# Mutating a minibinder against a Chloroflexota methyltransferase-domain protein

The target is a methylated-DNA-[protein]-cysteine S-methyltransferase DNA binding domain-containing protein from Chloroflexota.

Target sequence: MNAVEDKDMSEFSDKVYEIVRRIPSGRVMTYGQIAALLGVPRAAREVGWALNSVPRGANVPCQRVVNRFGGLASGYGWGGQKAHKADLLPEGVEITDEFTVDLQKYQWFPDEKDLPDLQLSFIKREELDAKLQPSQEHLSPSGRRDRPKKKPDSPTLF

Starting binder: EEYDEYDYNGGLFKKLNLTDEEKRKLFNWVYNMAEKEKEFTREELQRFMRENGIKVKSPEQFKKLLKELKYMYKVFREYHRQQQ

Modelled complex:
Amino acid sequence: MNAVEDKDMSEFSDKVYEIVRRIPSGRVMTYGQIAALLGVPRAAREVGWALNSVPRGANVPCQRVVNRFGGLASGYGWGGQKAHKADLLPEGVEITDEFTVDLQKYQWFPDEKDLPDLQLSFIKREELDAKLQPSQEHLSPSGRRDRPKKKPDSPTLF
Amino acid sequence: EEYDEYDYNGGLFKKLNLTDEEKRKLFNWVYNMAEKEKEFTREELQRFMRENGIKVKSPEQFKKLLKELKYMYKVFREYHRQQQ
Repeated sequence: MNAVEDKDMSEFSDKVYEIVRRIPSGRVMTYGQIAALLGVPRAAREVGWALNSVPRGANVPCQRVVNRFGGLASGYGWGGQKAHKADLLPEGVEITDEFTVDLQKYQWFPDEKDLPDLQLSFIKREELDAKLQPSQEHLSPSGRRDRPKKKPDSPTLF
Repeated sequence: EEYDEYDYNGGLFKKLNLTDEEKRKLFNWVYNMAEKEKEFTREELQRFMRENGIKVKSPEQFKKLLKELKYMYKVFREYHRQQQ
């Protein structure tokens, strides 16, 4: 439970924020990596939602989270990738002109000793890379978008 | 090569012009609905938004938000299931 406003925080977000707080300065993690640690590899977007809705004063070093290619976030704070770079560069992370970070050099892989109380699914680089391979959506007969891709409700969304 | 193939890291949020607090309220509402195993309707989302002063500028933006939140619901259902 965080001390700001417990009614406004989900347990999911609390775990995201705690993981991110533990990333060492000068290292990064990816949204998908954090989602995998939470046991839901497909939740990278939800990790992003949590990091884009941090309560004021919560002191979450969101700059240490990048996408699966090492790319800085276009939705970071009020200045996008430039603001993301401005916060991350002082930590000693090299950032390309295309706003990317070398994940082989900078990606941090915690274990239970780094995050002992969160009940996480710790994952190694090789295992994470296997989980993030492109989906095989074309493997089903290609014209068949079986189960009409996750359209959650009726076509009348008004 | 698309860093946020769902236009997540900047596109949706910029287009919706939602504050951090408004985003957090929507996120937590969907999380709680998933925890209770209660699917929500379009009308329930509209009511929640009205009660919390959350507005988007067009029906198209609402449609995109609804689609995103329905996906989020399914992800949180998976998350809660694995917590057992």

Every structure and binding effect described here is computed, and none has been measured.

## Helix 4, helix 1 and the N-terminal loop

With the starting binder as the template, the first mutant carries E to Q at position 78 and Y to R at position 79. Both original residues rest against target V40, and Y79 also meets target F12. Predicted affinity decreases sharply. No reliable binding pose emerges, perhaps because arginine suits this nonpolar patch poorly, though neither mutation is tested alone.

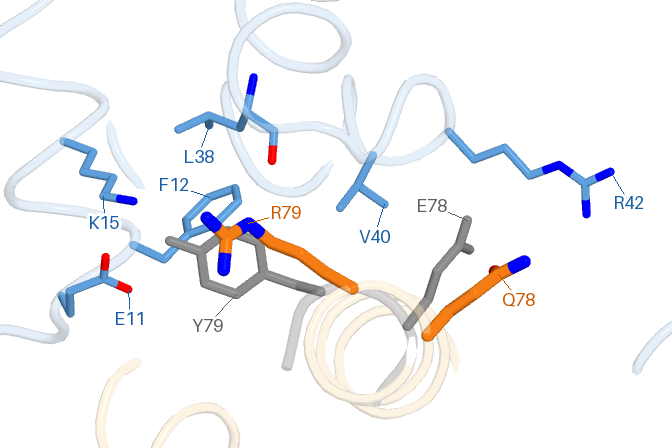
Positions 78 (E to Q) and 79 (Y to R) on the template's pose, with old side chains gray, new ones orange and target residues, including F12 and V40, blue. These views use one predicted model apiece and draw its polar contacts as dashes; a bond that most other predictions lack is treated as absent in the text.

The next mutant has K to S at position 14 and K to I at position 63. Only K14 contacts the target, hydrogen bonding to its S74 backbone. Predicted affinity decreases, so the template stays. Neither new residue keeps a contact, and the lost bond may explain the shifted pose.

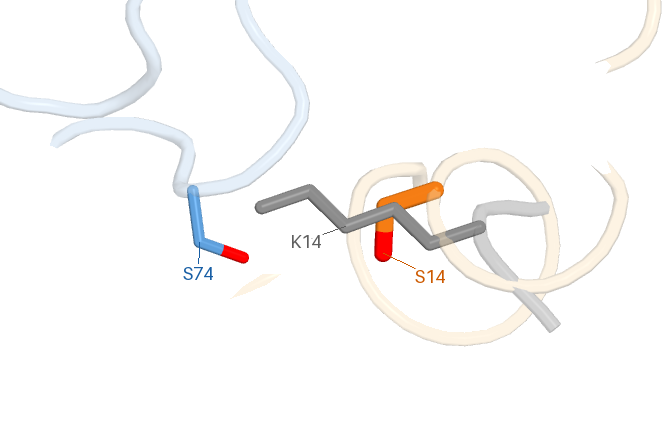
K to S at position 14, near target S74.

N to Y at position 9 comes with Y to F at position 79. Binder N9 grazes target Y31 and G75, while Y79 covers target F12 and V40. Predicted affinity holds level, and neither mutation is kept. Y9 reaches target R45, E46 and W49, and F79 retains the nonpolar patch. Losing the salt bridge from binder E68 to target R45 may offset the gains.

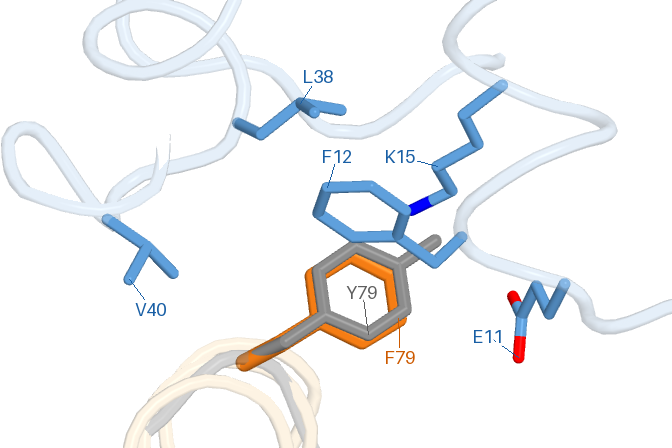
Y to F at position 79, with target F12, L38 and V40.

Y to L at position 8 replaces a ring lying against target R45 and W49, while P to A at position 59 alters a noncontacting residue. The result is a decrease in predicted affinity, and the pair is dropped. L8 meets target N52 instead, and binder R24 and F27 lose contacts, suggesting that the ring helps position the binder.

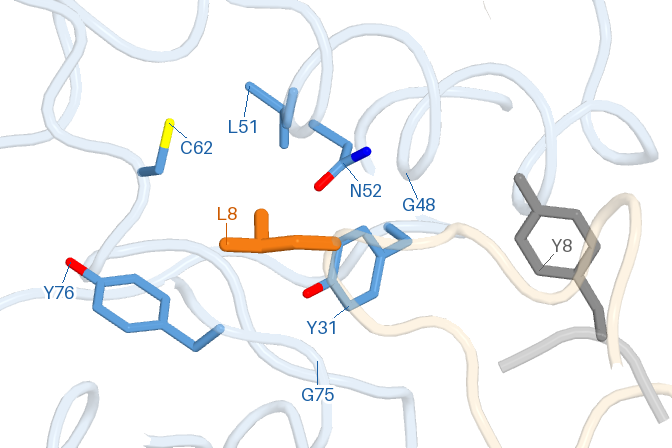
Y to L at position 8, near target Y31, G48 and N52.

R to K at position 42 and K to R at position 74 involve binder residues without stable target contacts. Predicted affinity is essentially unchanged, and the template stands. Both swaps preserve charge, and R74 only brushes target R42.

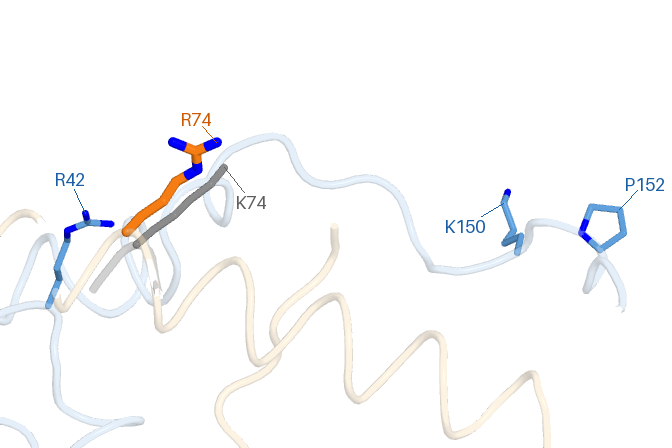
K to R at position 74, near target R42, K150 and P152.

## The face formed by helices 2 and 4

This mutant combines Y to L at position 31 with Y to W at position 71. Binder Y31 sits against target S10 and F12, and Y71 against target R45 and E46. A large decrease in predicted affinity rules the pair out. Without a dependable pose, lost aromatic packing at 31 cannot be told apart from excess bulk at 71.

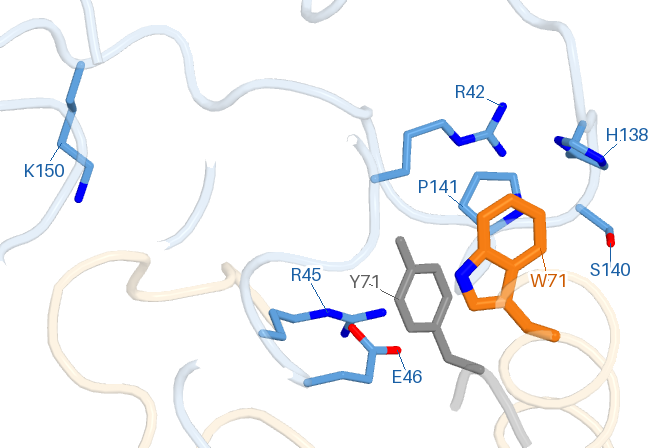
Y to W at position 71, with target R42, R45 and E46.

E to Y at position 68 accompanies Y to F at position 79. E68 forms a salt bridge with target R45 and touches W49; binder Y79 contacts target F12 and V40. Predicted affinity decreases, and both are discarded. Y68 still meets R45 and W49 and hydrogen bonds to target E46, but lacks the charge. Since F79 was tolerated earlier, the missing bridge is a plausible cause.

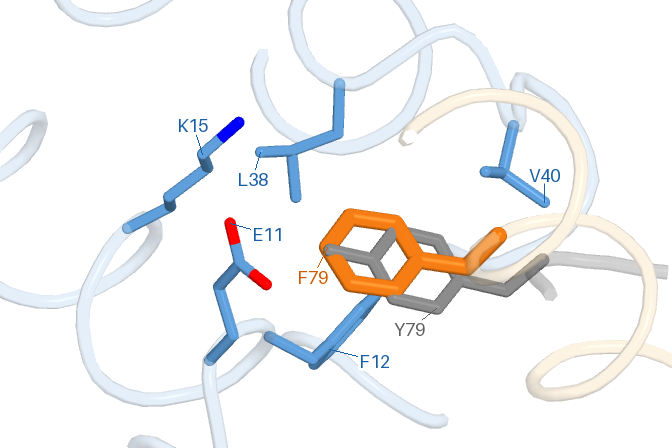
Y to F at position 79, beside target F12, K15 and V40.

R to M at position 24 is paired with P to N at the noncontacting position 59. R24 hydrogen bonds to the backbone of target S53 and leans on P55. With predicted affinity about the same, the template remains. M24 lies against S53, and new contacts from binder D20 and K23 may compensate for the lost bond.

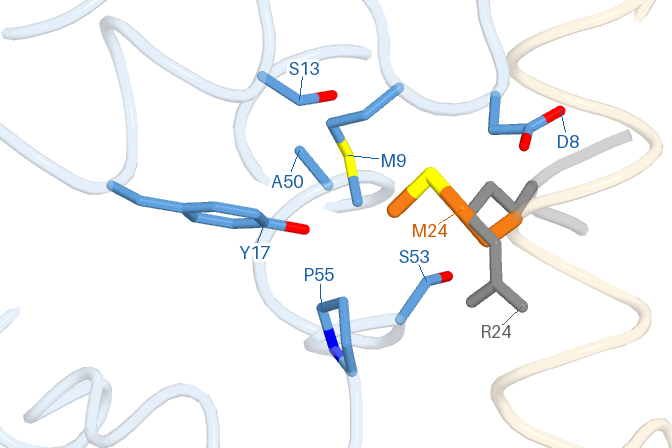
R to M at position 24, near target S53 and P55.

Next come D to E at position 20 and Y to W at position 31. D20 skims target residues 52 to 54, and binder Y31 contacts target S10 and F12. Predicted affinity shows no clear change, so neither is adopted. E20 stays peripheral, while W31 keeps both partners and adds target E11, suggesting room for a larger ring.

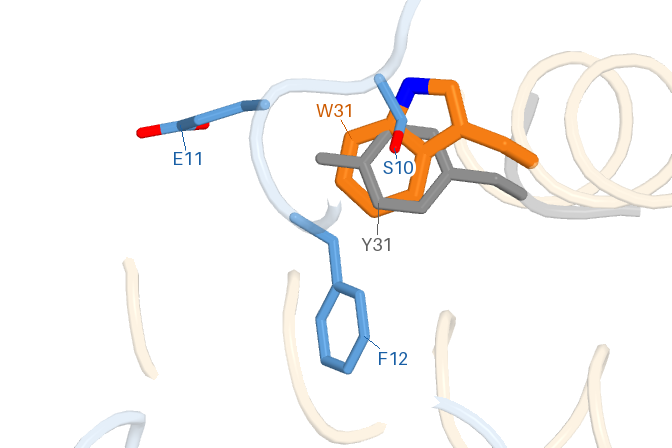
Y to W at position 31, with target S10, E11 and F12.

F to I at position 76 and Y to D at position 79 replace two rings on target F12, which also touch target E46 and V40 respectively. Predicted affinity decreases steeply, and the template is retained. The binder adopts a different pose, with I76 on target V40 and D79 on target P41. Stripping the aromatic cover from F12 is the likely reason.

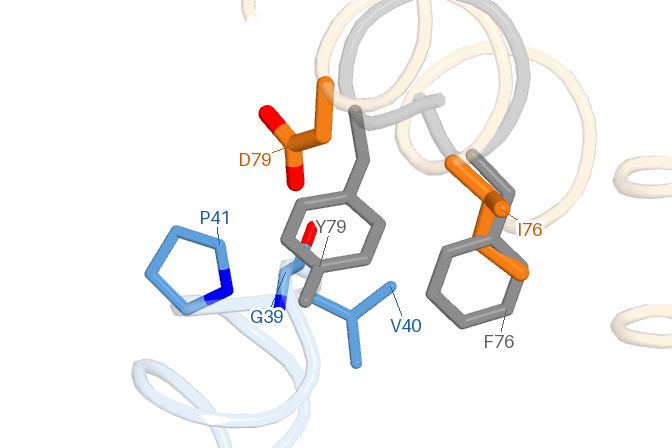
Positions 76 (F to I) and 79 (Y to D), near target G39, V40 and P41.

## The N-terminal loop and helix 1

N to D at position 9 joins G to S at position 11. N9 lightly touches target Y31 and G75, and G11 has no lasting contact. Predicted affinity increases, and this mutant becomes the template. D9 brushes target A73 to G75, and S11 brushes S74. As the pose shifts, binder Y8 leaves target W49 for target Y31 and a hydrogen bond to N52, so the benefit may be indirect.

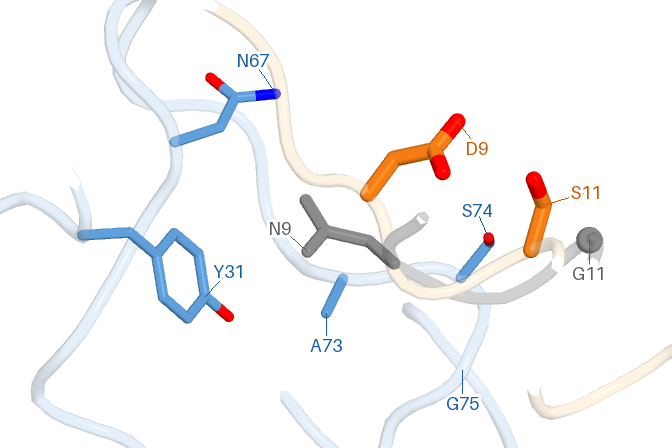
Positions 9 (N to D) and 11 (G to S), near target A73, S74 and G75.

The following mutant has Y to D at position 6 and F to L at position 13. In this template Y6 rests on target L132, and F13 on target W49 and N52. An increase in predicted affinity brings both mutations into the template. D6 merely grazes target A44, while L13 keeps the old partners. New hydrogen bonds join the backbones of binder D9 and target G75, and binder K23 to target N52, possibly reflecting a closer fit.

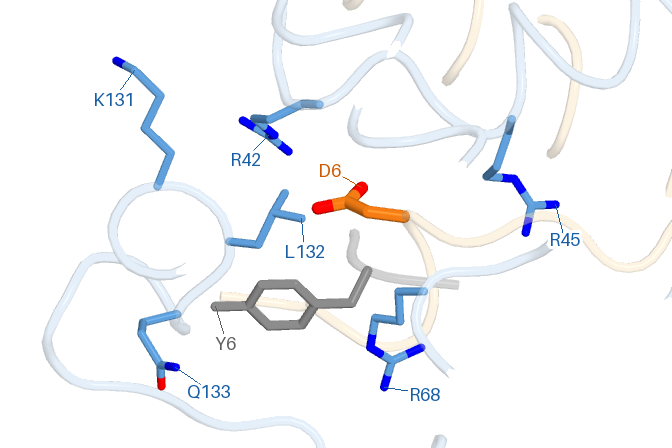
Y to D at position 6, near target R45, R68 and L132.

E to Y at position 5 comes with Y to F at position 8. E5 skims target R45, while Y8 lies against target Y31, R45 and G48 and hydrogen bonds to N52. Predicted affinity stays comparable, and the template is unaltered. F8 preserves the packing without the bond, so the ring may matter more than its hydroxyl, although a new salt bridge from binder D4 to target R68 could mask a cost.

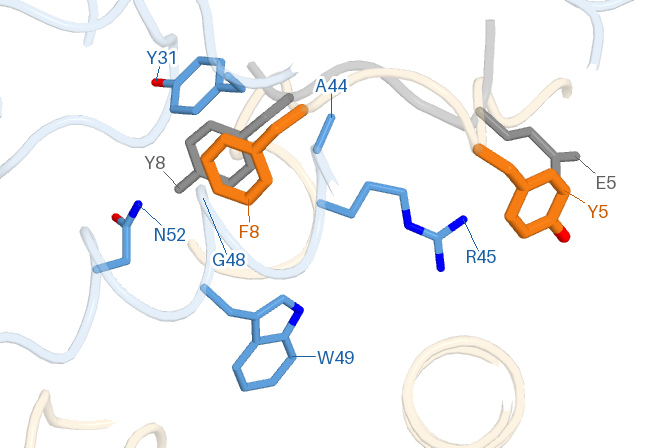
Positions 5 (E to Y) and 8 (Y to F), with target Y31, R45 and N52.

## The edge of helix 4

S to Y at position 11 and E to Y at position 78 change residues that graze target S74 and rest on target V40, respectively. Predicted affinity is steady, and neither carries forward. Each tyrosine keeps its predecessor's contact, so the added bulk seems to find little to grip.

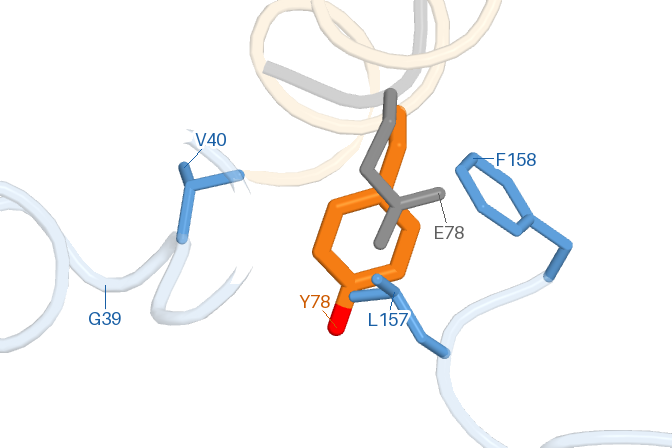
E to Y at position 78, near target G39 and V40.

Y to I at position 71 is combined with E to M at position 78. Y71 now only brushes target R42 and E46, while E78 contacts target V40. There is no appreciable change in predicted affinity, and the template stays. I71 grazes E46 and M78 loses contact, suggesting that neither position contributes much here.

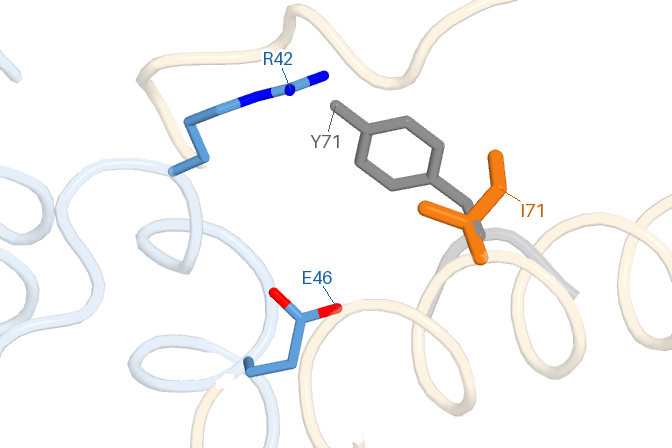
Y to I at position 71, with target R42 and E46.

## Around target W49

N to F at position 28 accompanies L to D at position 65. N28 lightly touches target S10, and L65 sits against target W49. Predicted affinity decreases greatly, and the mutant is set aside. No trustworthy pose is found; burying a carboxylate beside tryptophan would be costly, but the bulky F28 could also contribute.

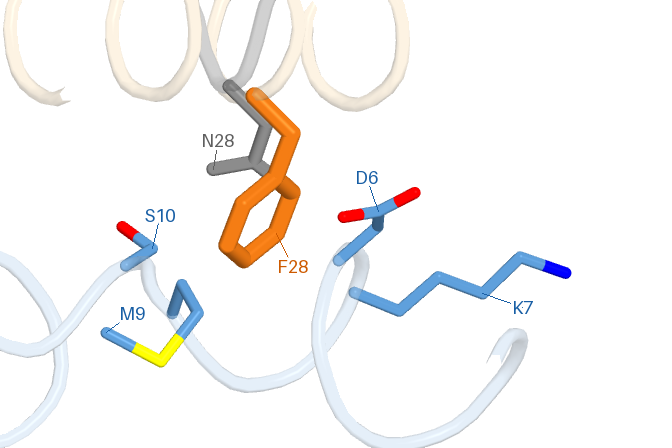
N to F at position 28 on the template's pose, near target M9 and S10.

E to L at position 1 is paired with L to W at position 13. E1 makes no stable contact, whereas L13 meets target W49 and N52. Predicted affinity decreases, leaving the template in place. W13 retains only W49, which loses its packing with binder L65 and its hydrogen bond with binder E68. The larger ring probably crowds this cluster.

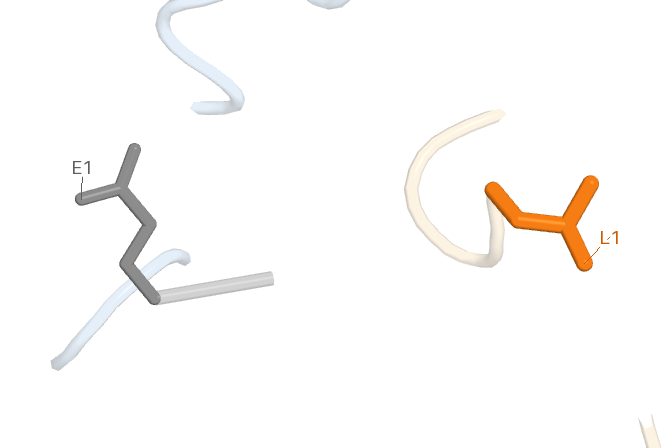
E to L at position 1, with no target residue close enough to show.

D to E at position 4 comes with L to Y at position 26. D4 has no persistent contact, and L26 just reaches target W49. The pair decreases predicted affinity and is not kept. E4 grazes target R45, while Y26 settles against W49 and binder L65 loses its contact there, again suggesting competition for space.

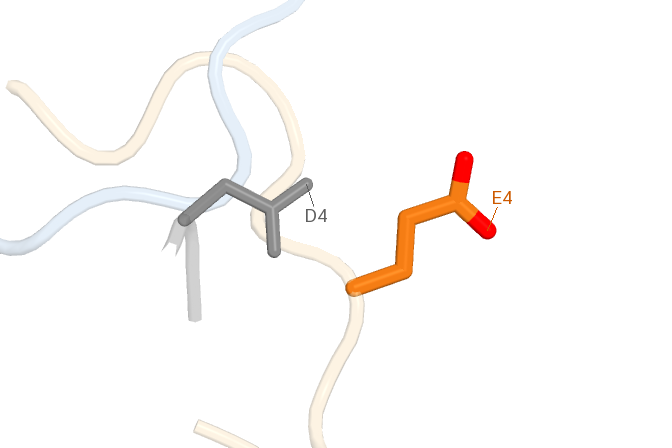
D to E at position 4, with no target residue within drawing range.

## What the target wants from a binder

The design with the best predicted affinity carries Y to D at position 6, N to D at position 9, G to S at position 11 and F to L at position 13.

Final binder: EEYDEDDYDGSLLKKLNLTDEEKRKLFNWVYNMAEKEKEFTREELQRFMRENGIKVKSPEQFKKLLKELKYMYKVFREYHRQQQ

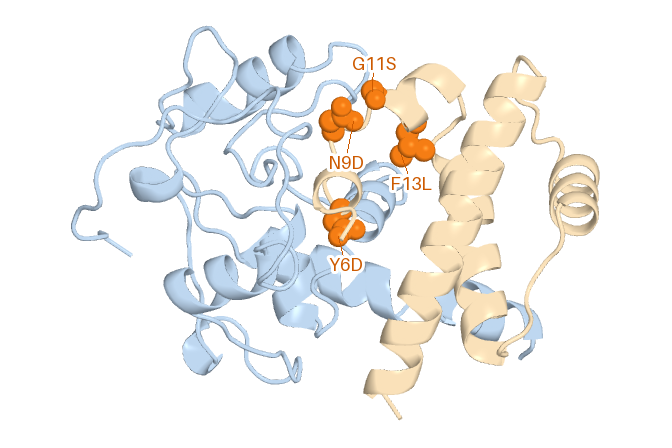
The final complex, with the target pale blue, the binder pale orange and the mutated side chains as orange spheres.

The predictions favor a largely nonpolar collar around target W49, built from binder L13, F27, L65, L69 and M72, with an acidic E68 alongside to pair with target R45. They also favor aromatic rings over target F12, supplied by binder positions 27, 31, 76 and 79.

Around this core, the preferred design has a ring at position 8, backbone hydrogen bonds from D9 to target S74 and G75, and a lysine at position 14. Binder K23 and R24 donate hydrogen bonds to target N52 and S53, although position 24 tolerates methionine. Positions 11 and 78 appear permissive.

The predictions argue against charge at positions 65 and 79, removing the rings over target F12, and oversized side chains at positions 13 and 26. Because every mutant changes two residues, these preferences for single positions remain inferences.